# Shaping a minibinder against a Ligilactobacillus capsid protein

Our target is a capsid protein from Ligilactobacillus.

Target sequence, possibly one domain of the protein: MDLKDRLADCINNNVDLPVKLYQSYMTNKTSPELRIYDLPSTVIDEDYAGNRTEEFIFEIAMRSNDEELINQTLWNISKYISEYDFNLVSQNGSFSFNKLEVTTFPHIVSADTEGNVVYLFDFKITVDTYKESD

Starting minibinder: SELDRKRALGEAMIQALIEAQKAKEGAEDAVVTLYEFKVERSDPDDPVYAAFAWVIVGGKLFRLTVMFDSDGEVSLASTTLLQ

In silico complex, binder last:
Amino acid sequence: MDLKDRLADCINNNVDLPVKLYQSYMTNKTSPELRIYDLPSTVIDEDYAGNRTEEFIFEIAMRSNDEELINQTLWNISKYISEYDFNLVSQNGSFSFNKLEVTTFPHIVSADTEGNVVYLFDFKITVDTYKESD
Amino acid sequence: SELDRKRALGEAMIQALIEAQKAKEGAEDAVVTLYEFKVERSDPDDPVYAAFAWVIVGGKLFRLTVMFDSDGEVSLASTTLLQ
Repeated sequence: MDLKDRLADCINNNVDLPVKLYQSYMTNKTSPELRIYDLPSTVIDEDYAGNRTEEFIFEIAMRSNDEELINQTLWNISKYISEYDFNLVSQNGSFSFNKLEVTTFPHIVSADTEGNVVYLFDFKITVDTYKESD
Repeated sequence: SELDRKRALGEAMIQALIEAQKAKEGAEDAVVTLYEFKVERSDPDDPVYAAFAWVIVGGKLFRLTVMFDSDGEVSLASTTLLQ
């Protein structure tokens, strides 16, 4: 399923970012550093026809010594993905986008003595999938 | 195994965050409702490990996150209030 790839590409292509959004955990080896990763928690609901509703939780984190840049970047991403007409289209038909909900707004989670800070926010994507029959 | 050692390290780091949060909340107990351990191997020579815990402390639900490299150097330690 190509959900995270489509999400990362969509954000990279449509939001003005100071650095590329990479699919990885935070490393603290660069500044600014901007990462997207999934969090544990998948809820599966299946109807009688084998159609499934799945929930995926994502977190986007940014590290920088420029807190204004972090705020601008993360709020711009959160506003973009929260737009009424936001949508994701699978390139291989593996999912149908249902909705996206920001669950935790951008906030600070760490600061070091060198002036770098990390902010993050969370959101949930609900998709519909069809159970393949062979 | 190396993965088992890293999992144990992640658990210890999460427990340290739990104790810190108990102190902040003035709570005697904490309840872990979910624990997950993951590894990201985008760079196979430099994997990044992540431990996640959902914990009730002082009647509040928190998500605790620790990320660290193969040397145990922490790249992220966060506590997020969920409710």

Every structure and binding outcome here is a computer model's prediction rather than a measurement.

## The fourth strand and the loops

We begin with V74I, in a binder loop where Val74 only grazes the target's Asn28. The modelled interaction is essentially unchanged. Isoleucine makes the same glancing contact, so its extra carbon probably finds little to rest against. The starting sequence remains the best design so far.

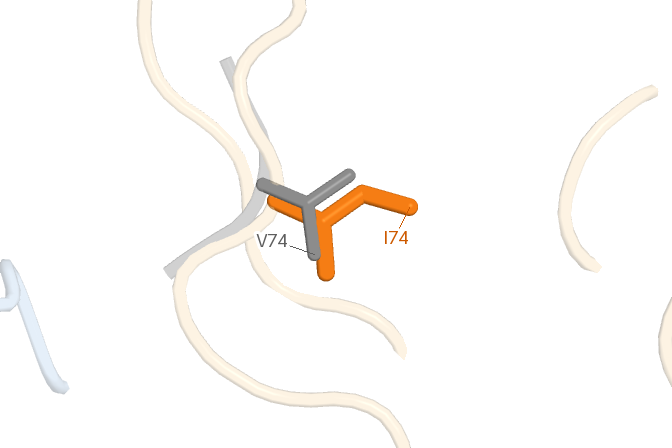
V74I, with no target residue near enough to draw; close-ups show the old side chain in gray, the new one in orange and target residues in blue. Each close-up shows one of several predicted models, with close polar atoms joined by dashes; some don't hold up in repeat predictions, and the text doesn't count them.

Two positions along, on the binder's fourth strand, Leu76 rests against the target's Val118 and Leu120. What happens with L76F? The modelled interaction gets weaker, and we keep leucine.

Phenylalanine holds both partners and also reaches the target's Met26 and Val109. But look at the rest of the binder: Ser75 loses its packing and backbone hydrogen bond with target Asn28, and Phe52 leaves target Pro40. The ring probably makes room for itself by shifting the binder, so a residue can gain contacts while the interface as a whole suffers.

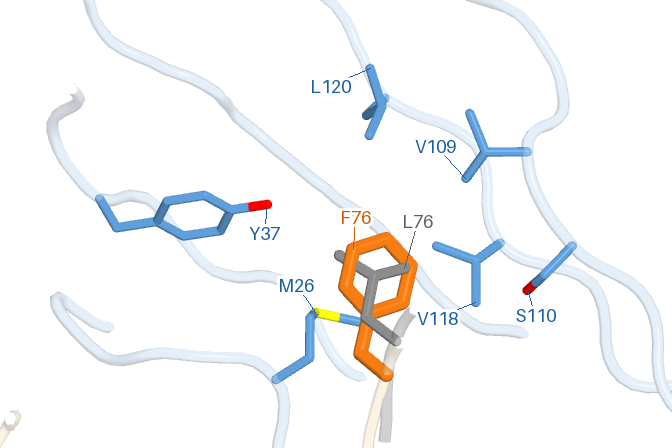
L76F among target residues Met26, Tyr37, Val109, Ser110, Val118 and Leu120.

Now take D46E, in a binder loop where Asp46 forms a salt bridge with the target's Lys29. The modelled interaction holds steady. Glutamate makes the same bridge, which suggests that a flexible lysine can meet an acid of either length. Aspartate stays.

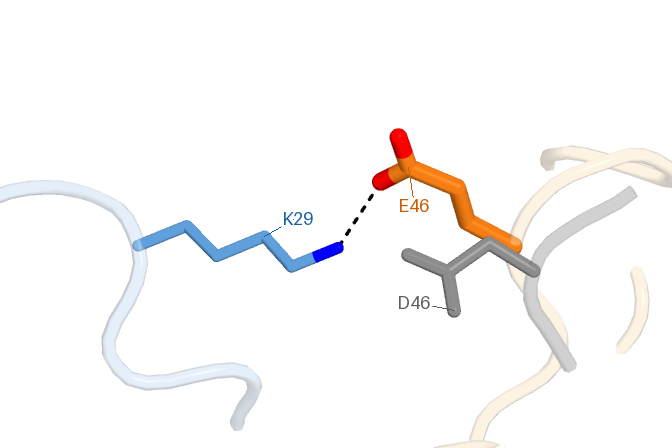
D46E beside the target's Lys29.

## Around the target's Tyr25 and Met26

The next variant combines M67F and S75A. Met67, on the binder's third strand, lies against the target's Tyr25, Met26 and Tyr37. Binder Ser75 runs along target Met26, Thr27 and Asn28, hydrogen bonding to the Met26 backbone and, through its own backbone, to Asn28.

Together these mutations leave the modelled interaction about where it was, and neither is carried forward. Phe67 keeps the methionine's partners, while Ala75 touches only Thr27 and loses the hydrogen bonds. Both mutations might be harmless, or a gain from one might hide a loss from the other.

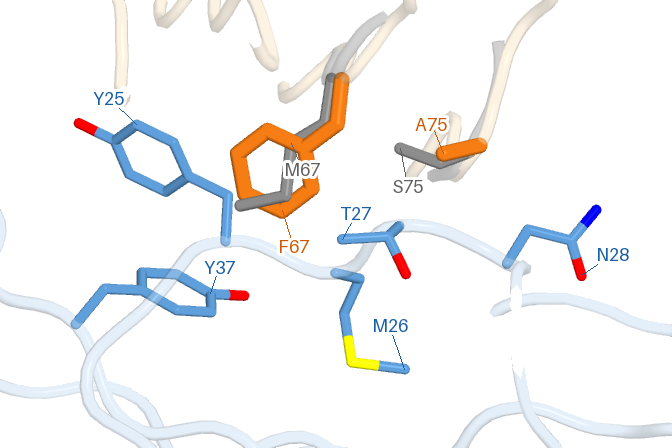
M67F and S75A with target residues Tyr25, Met26, Thr27, Asn28 and Tyr37.

With M67T, we change only the methionine that touches target Tyr25, Met26 and Tyr37. The result is a weaker modelled interaction, so Met67 stays. Threonine reaches Tyr25 alone. Elsewhere, binder Leu34 meets target Pro40 as binder Trp54 leaves it, and binder Arg63 loses its salt bridge to target Glu59. A short, polar side chain seems unable to span this largely hydrophobic patch.

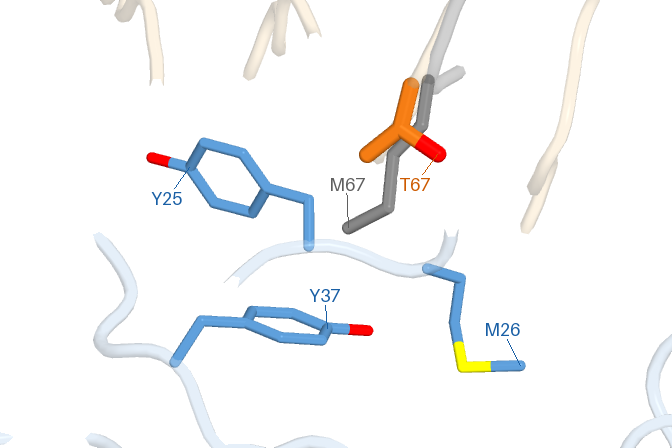
M67T facing the target's Tyr25, Met26 and Tyr37.

Let's return to binder Leu76, seated on target Val118 and Leu120, and try L76W. Here the modelled interaction gets much weaker, and we set the variant aside. The binder cannot be placed reliably, so we have no new contacts to inspect. Still, the progression from leucine to phenylalanine to tryptophan suggests a site with little room for large rings.

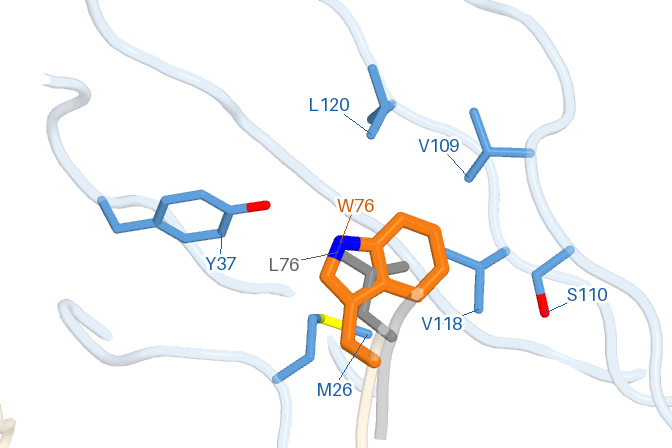
L76W with the target's Met26, Tyr37, Val109, Ser110, Val118 and Leu120.

M67Y puts a tyrosine where the binder's methionine meets target Tyr25, Met26 and Tyr37. This weakens the modelled interaction sharply, leaving no trustworthy arrangement of the complex, and we keep methionine. The ring alone is an unlikely explanation, since phenylalanine is tolerated here, at least alongside S75A. Tyrosine's extra hydroxyl may be crowded, or buried without a hydrogen-bonding partner.

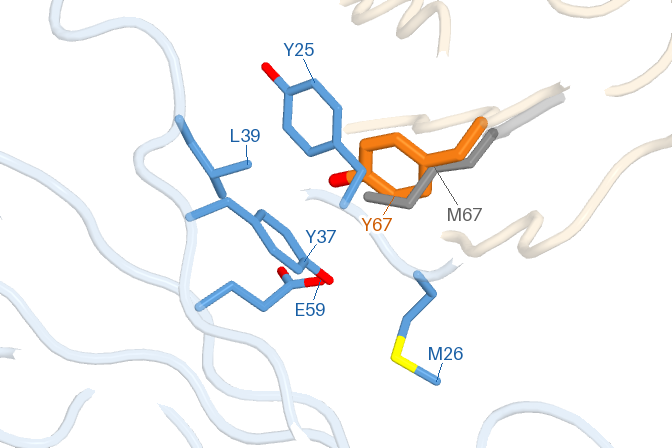
M67Y among target residues Tyr25, Met26, Tyr37, Leu39 and Glu59.

On the binder's second strand, Ala50 also touches target Tyr25, and A50M lengthens that side chain. The modelled interaction comes out weaker, so alanine remains. Met50 still touches Tyr25, but binder Lys38 and Phe52 no longer do, and binder Glu40 loses contact with target Ser24. Alanine's value is probably the space it leaves, which lets the tyrosine settle among the surrounding side chains.

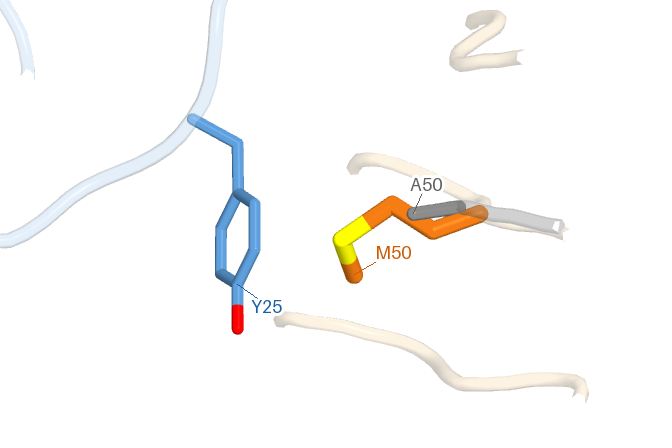
A50M next to the target's Tyr25.

## Across the sheet, from target Tyr25 to Pro40

Now we make D29E and V39I together. Asp29, in a binder loop, has no lasting contact with the target, and Val39, on the first strand, just brushes target Tyr25. The modelled interaction gets stronger. This variant becomes the best design so far, and we carry both mutations forward.

Yet Glu29 still has no stable partner, and Ile39 still only brushes Tyr25. Elsewhere, binder Leu34 gains contact with target Pro40, while binder Arg63 gives up its salt bridge to target Glu59. These contacts don't explain the gain, and we cannot assign it to either mutation.

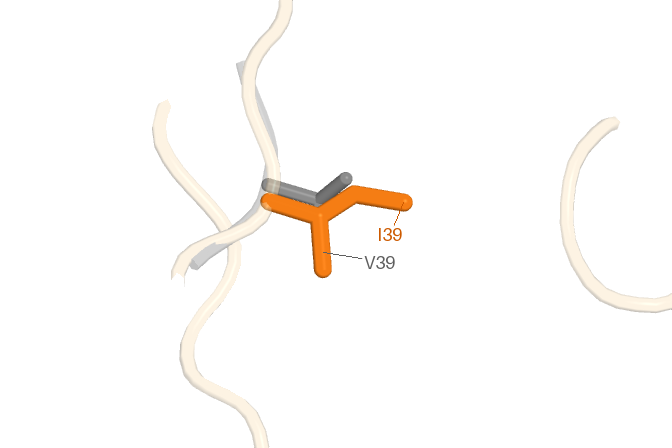
V39I, with no target residue close enough to be shown.

Consider F52L. From the binder's second strand, Phe52 spans the target's Tyr25, Leu39 and Pro40. With leucine in its place, the modelled interaction is far weaker, and we retain phenylalanine. Leu52 touches only Leu39. Both side chains are hydrophobic, so what probably matters is the broad, flat ring, which can reach the tyrosine and the proline at once.

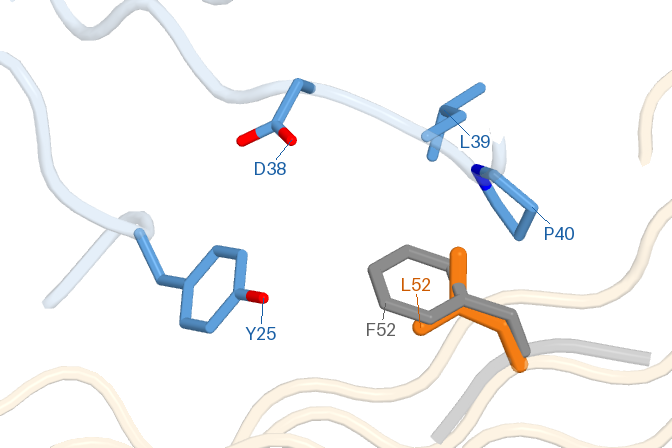
F52L with target residues Tyr25, Asp38, Leu39 and Pro40.

In A50F, an aromatic side chain replaces the binder methyl group that rests on target Tyr25. The modelled interaction weakens greatly, and alanine stays. No dependable structure emerges for this complex, but the outcome agrees with A50M. If a flexible methionine crowds Tyr25, a rigid ring would presumably be harder still to accommodate.

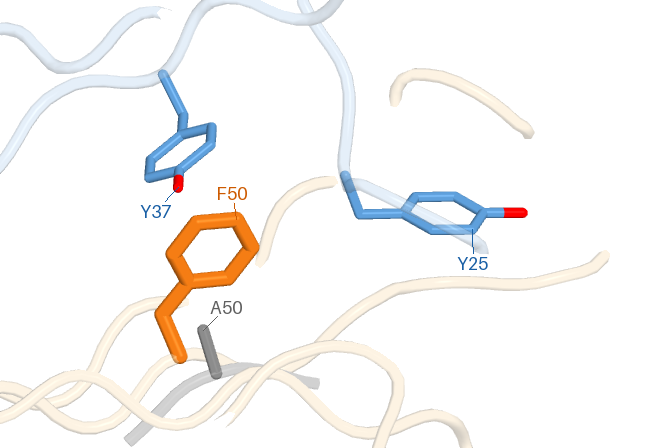
A50F beside the target's Tyr25 and Tyr37.

On the binder's third strand, Arg63 now leans on target Leu39 and forms a salt bridge with target Asp122. R63I removes its charge, and the modelled interaction shows no appreciable change.

Isoleucine keeps Leu39 and adds target Ile57. Meanwhile, binder Thr80 packs against Asp122 and hydrogen bonds to it, and binder Trp54 gains a hydrogen bond to the backbone of target Pro40. These contacts plausibly make up for the missing salt bridge. With no clear advantage, the best design so far keeps arginine.

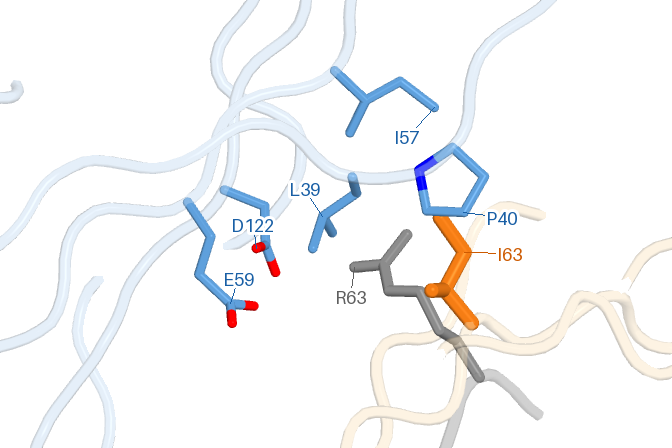
R63I among the target's Leu39, Pro40, Ile57, Glu59 and Asp122.

Over on the binder's first strand, Glu40 lies against target Ser24 and Tyr25. E40D keeps the charge and shortens the side chain by one carbon. We get a stronger modelled interaction, and Asp40 joins Glu29 and Ile39 in the best design so far.

Aspartate preserves the packing and adds a hydrogen bond to the backbone of Tyr25. The shorter side chain probably holds its carboxylate at a better distance for that bond. Compare this with D46E: a lysine partner can move to meet an acid, whereas a backbone has much less freedom.

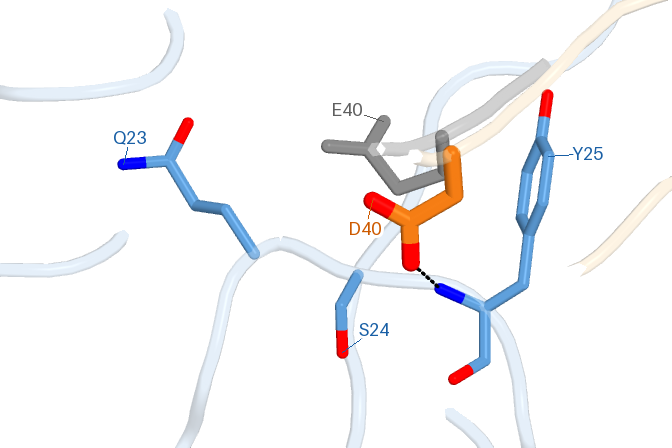
E40D alongside target residues Gln23, Ser24 and Tyr25.

Our next variant pairs D40V with M67Q. It replaces both the binder aspartate that engages target Ser24 and Tyr25 and the methionine that covers target Tyr25, Met26 and Tyr37. The modelled interaction becomes much weaker, and we adopt neither mutation.

The binder's position is too uncertain for us to read contacts. Chemically, valine's side chain cannot make aspartate's hydrogen bond, and glutamine brings a polar amide to a hydrophobic patch. Either could contribute, and this variant does not separate them.

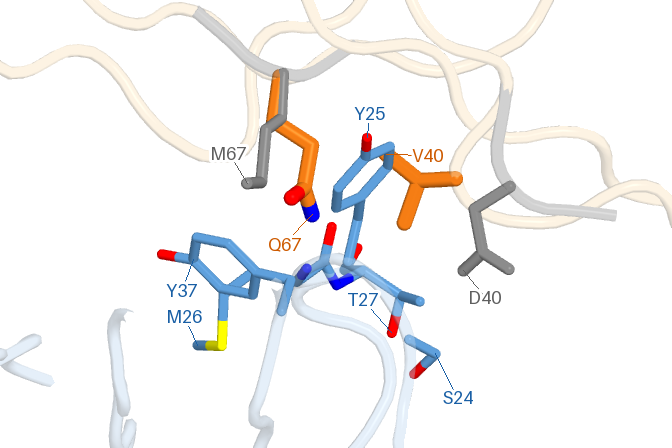
D40V and M67Q laid onto the earlier design's pose, with target Ser24, Tyr25, Met26, Thr27 and Tyr37.

What about M67I, which offers target Tyr25, Met26 and Tyr37 another hydrophobic residue in place of methionine? The modelled interaction gets weaker, so Met67 is retained. Isoleucine touches both tyrosines but misses Met26, and binder Trp54 loses its packing against target Pro40. Like threonine, isoleucine branches close to the backbone, and it appears to lack the reach that methionine and phenylalanine share.

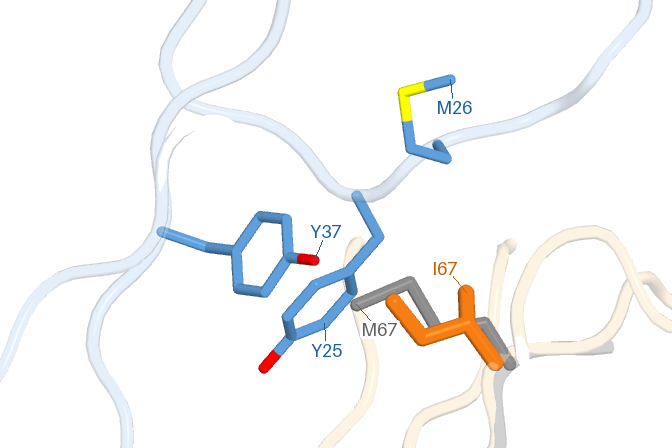
M67I with the target's Tyr25, Met26 and Tyr37.

That brings us to Trp54 itself, which rests on target Pro40 from the binder's second strand. W54H substitutes a smaller, more polar ring. The modelled interaction strengthens, and we keep the mutation. His54 only skims Pro40, so the contacts offer no clear explanation. Perhaps less bulk helps the neighboring side chains settle, but that is conjecture.

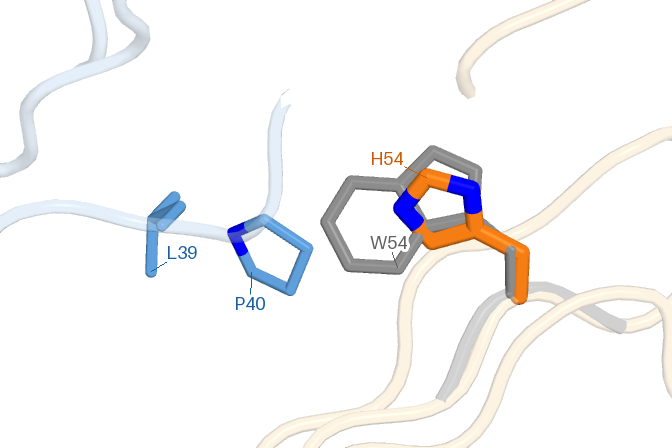
W54H near the target's Leu39 and Pro40.

## The interface as a whole

The best design overall carries D29E, V39I, E40D and W54H. Its modelled interaction is much stronger than that of the starting design, and its interface is predicted with confidence.

Its sequence is: SELDRKRALGEAMIQALIEAQKAKEGAEEAVVTLYEFKIDRSDPDDPVYAAFAHVIVGGKLFRLTVMFDSDGEVSLASTTLLQ

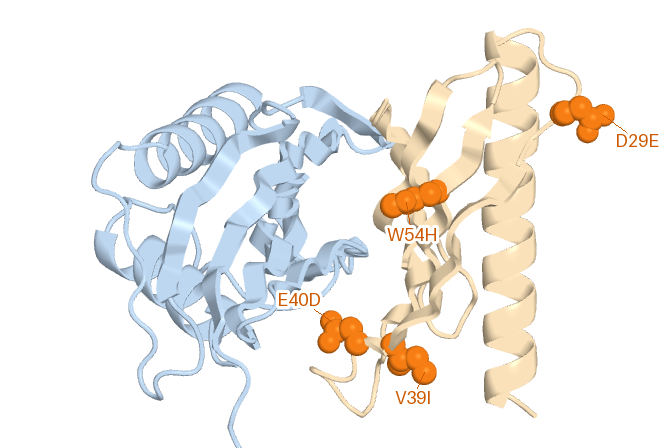
The whole final complex, with the target pale blue, the binder pale orange and the side chains that differ from the start as orange spheres.

So what does this target want? The predictions favor a binder sheet that fits closely around target Tyr25, using Lys38, Asp40, Val48, Ala50, Phe52 and Met67. Within that group, they favor a short acid at position 40 to bond with the target backbone, a small residue at 50, and an aromatic ring at 52 that extends to target Leu39 and Pro40. Position 67 does best with a long, nonpolar side chain that reaches target Met26 as well as the tyrosines.

Around this center, the favored binder has Leu76 against target Leu120, Ser75 hydrogen bonding to the loop at target Met26 and Asn28, and an acid of either length at 46 facing target Lys29. Histidine is preferred to tryptophan at binder position 54, position 63 accepts arginine or isoleucine, and Glu29 and Ile39 are supported only as a pair.

The predictions argue against bulk at binder position 50, aromatic rings at 76, leucine at 52, and short branched residues or tyrosine at 67. They favor side chains that reach their own partners while leaving their neighbors' contacts intact.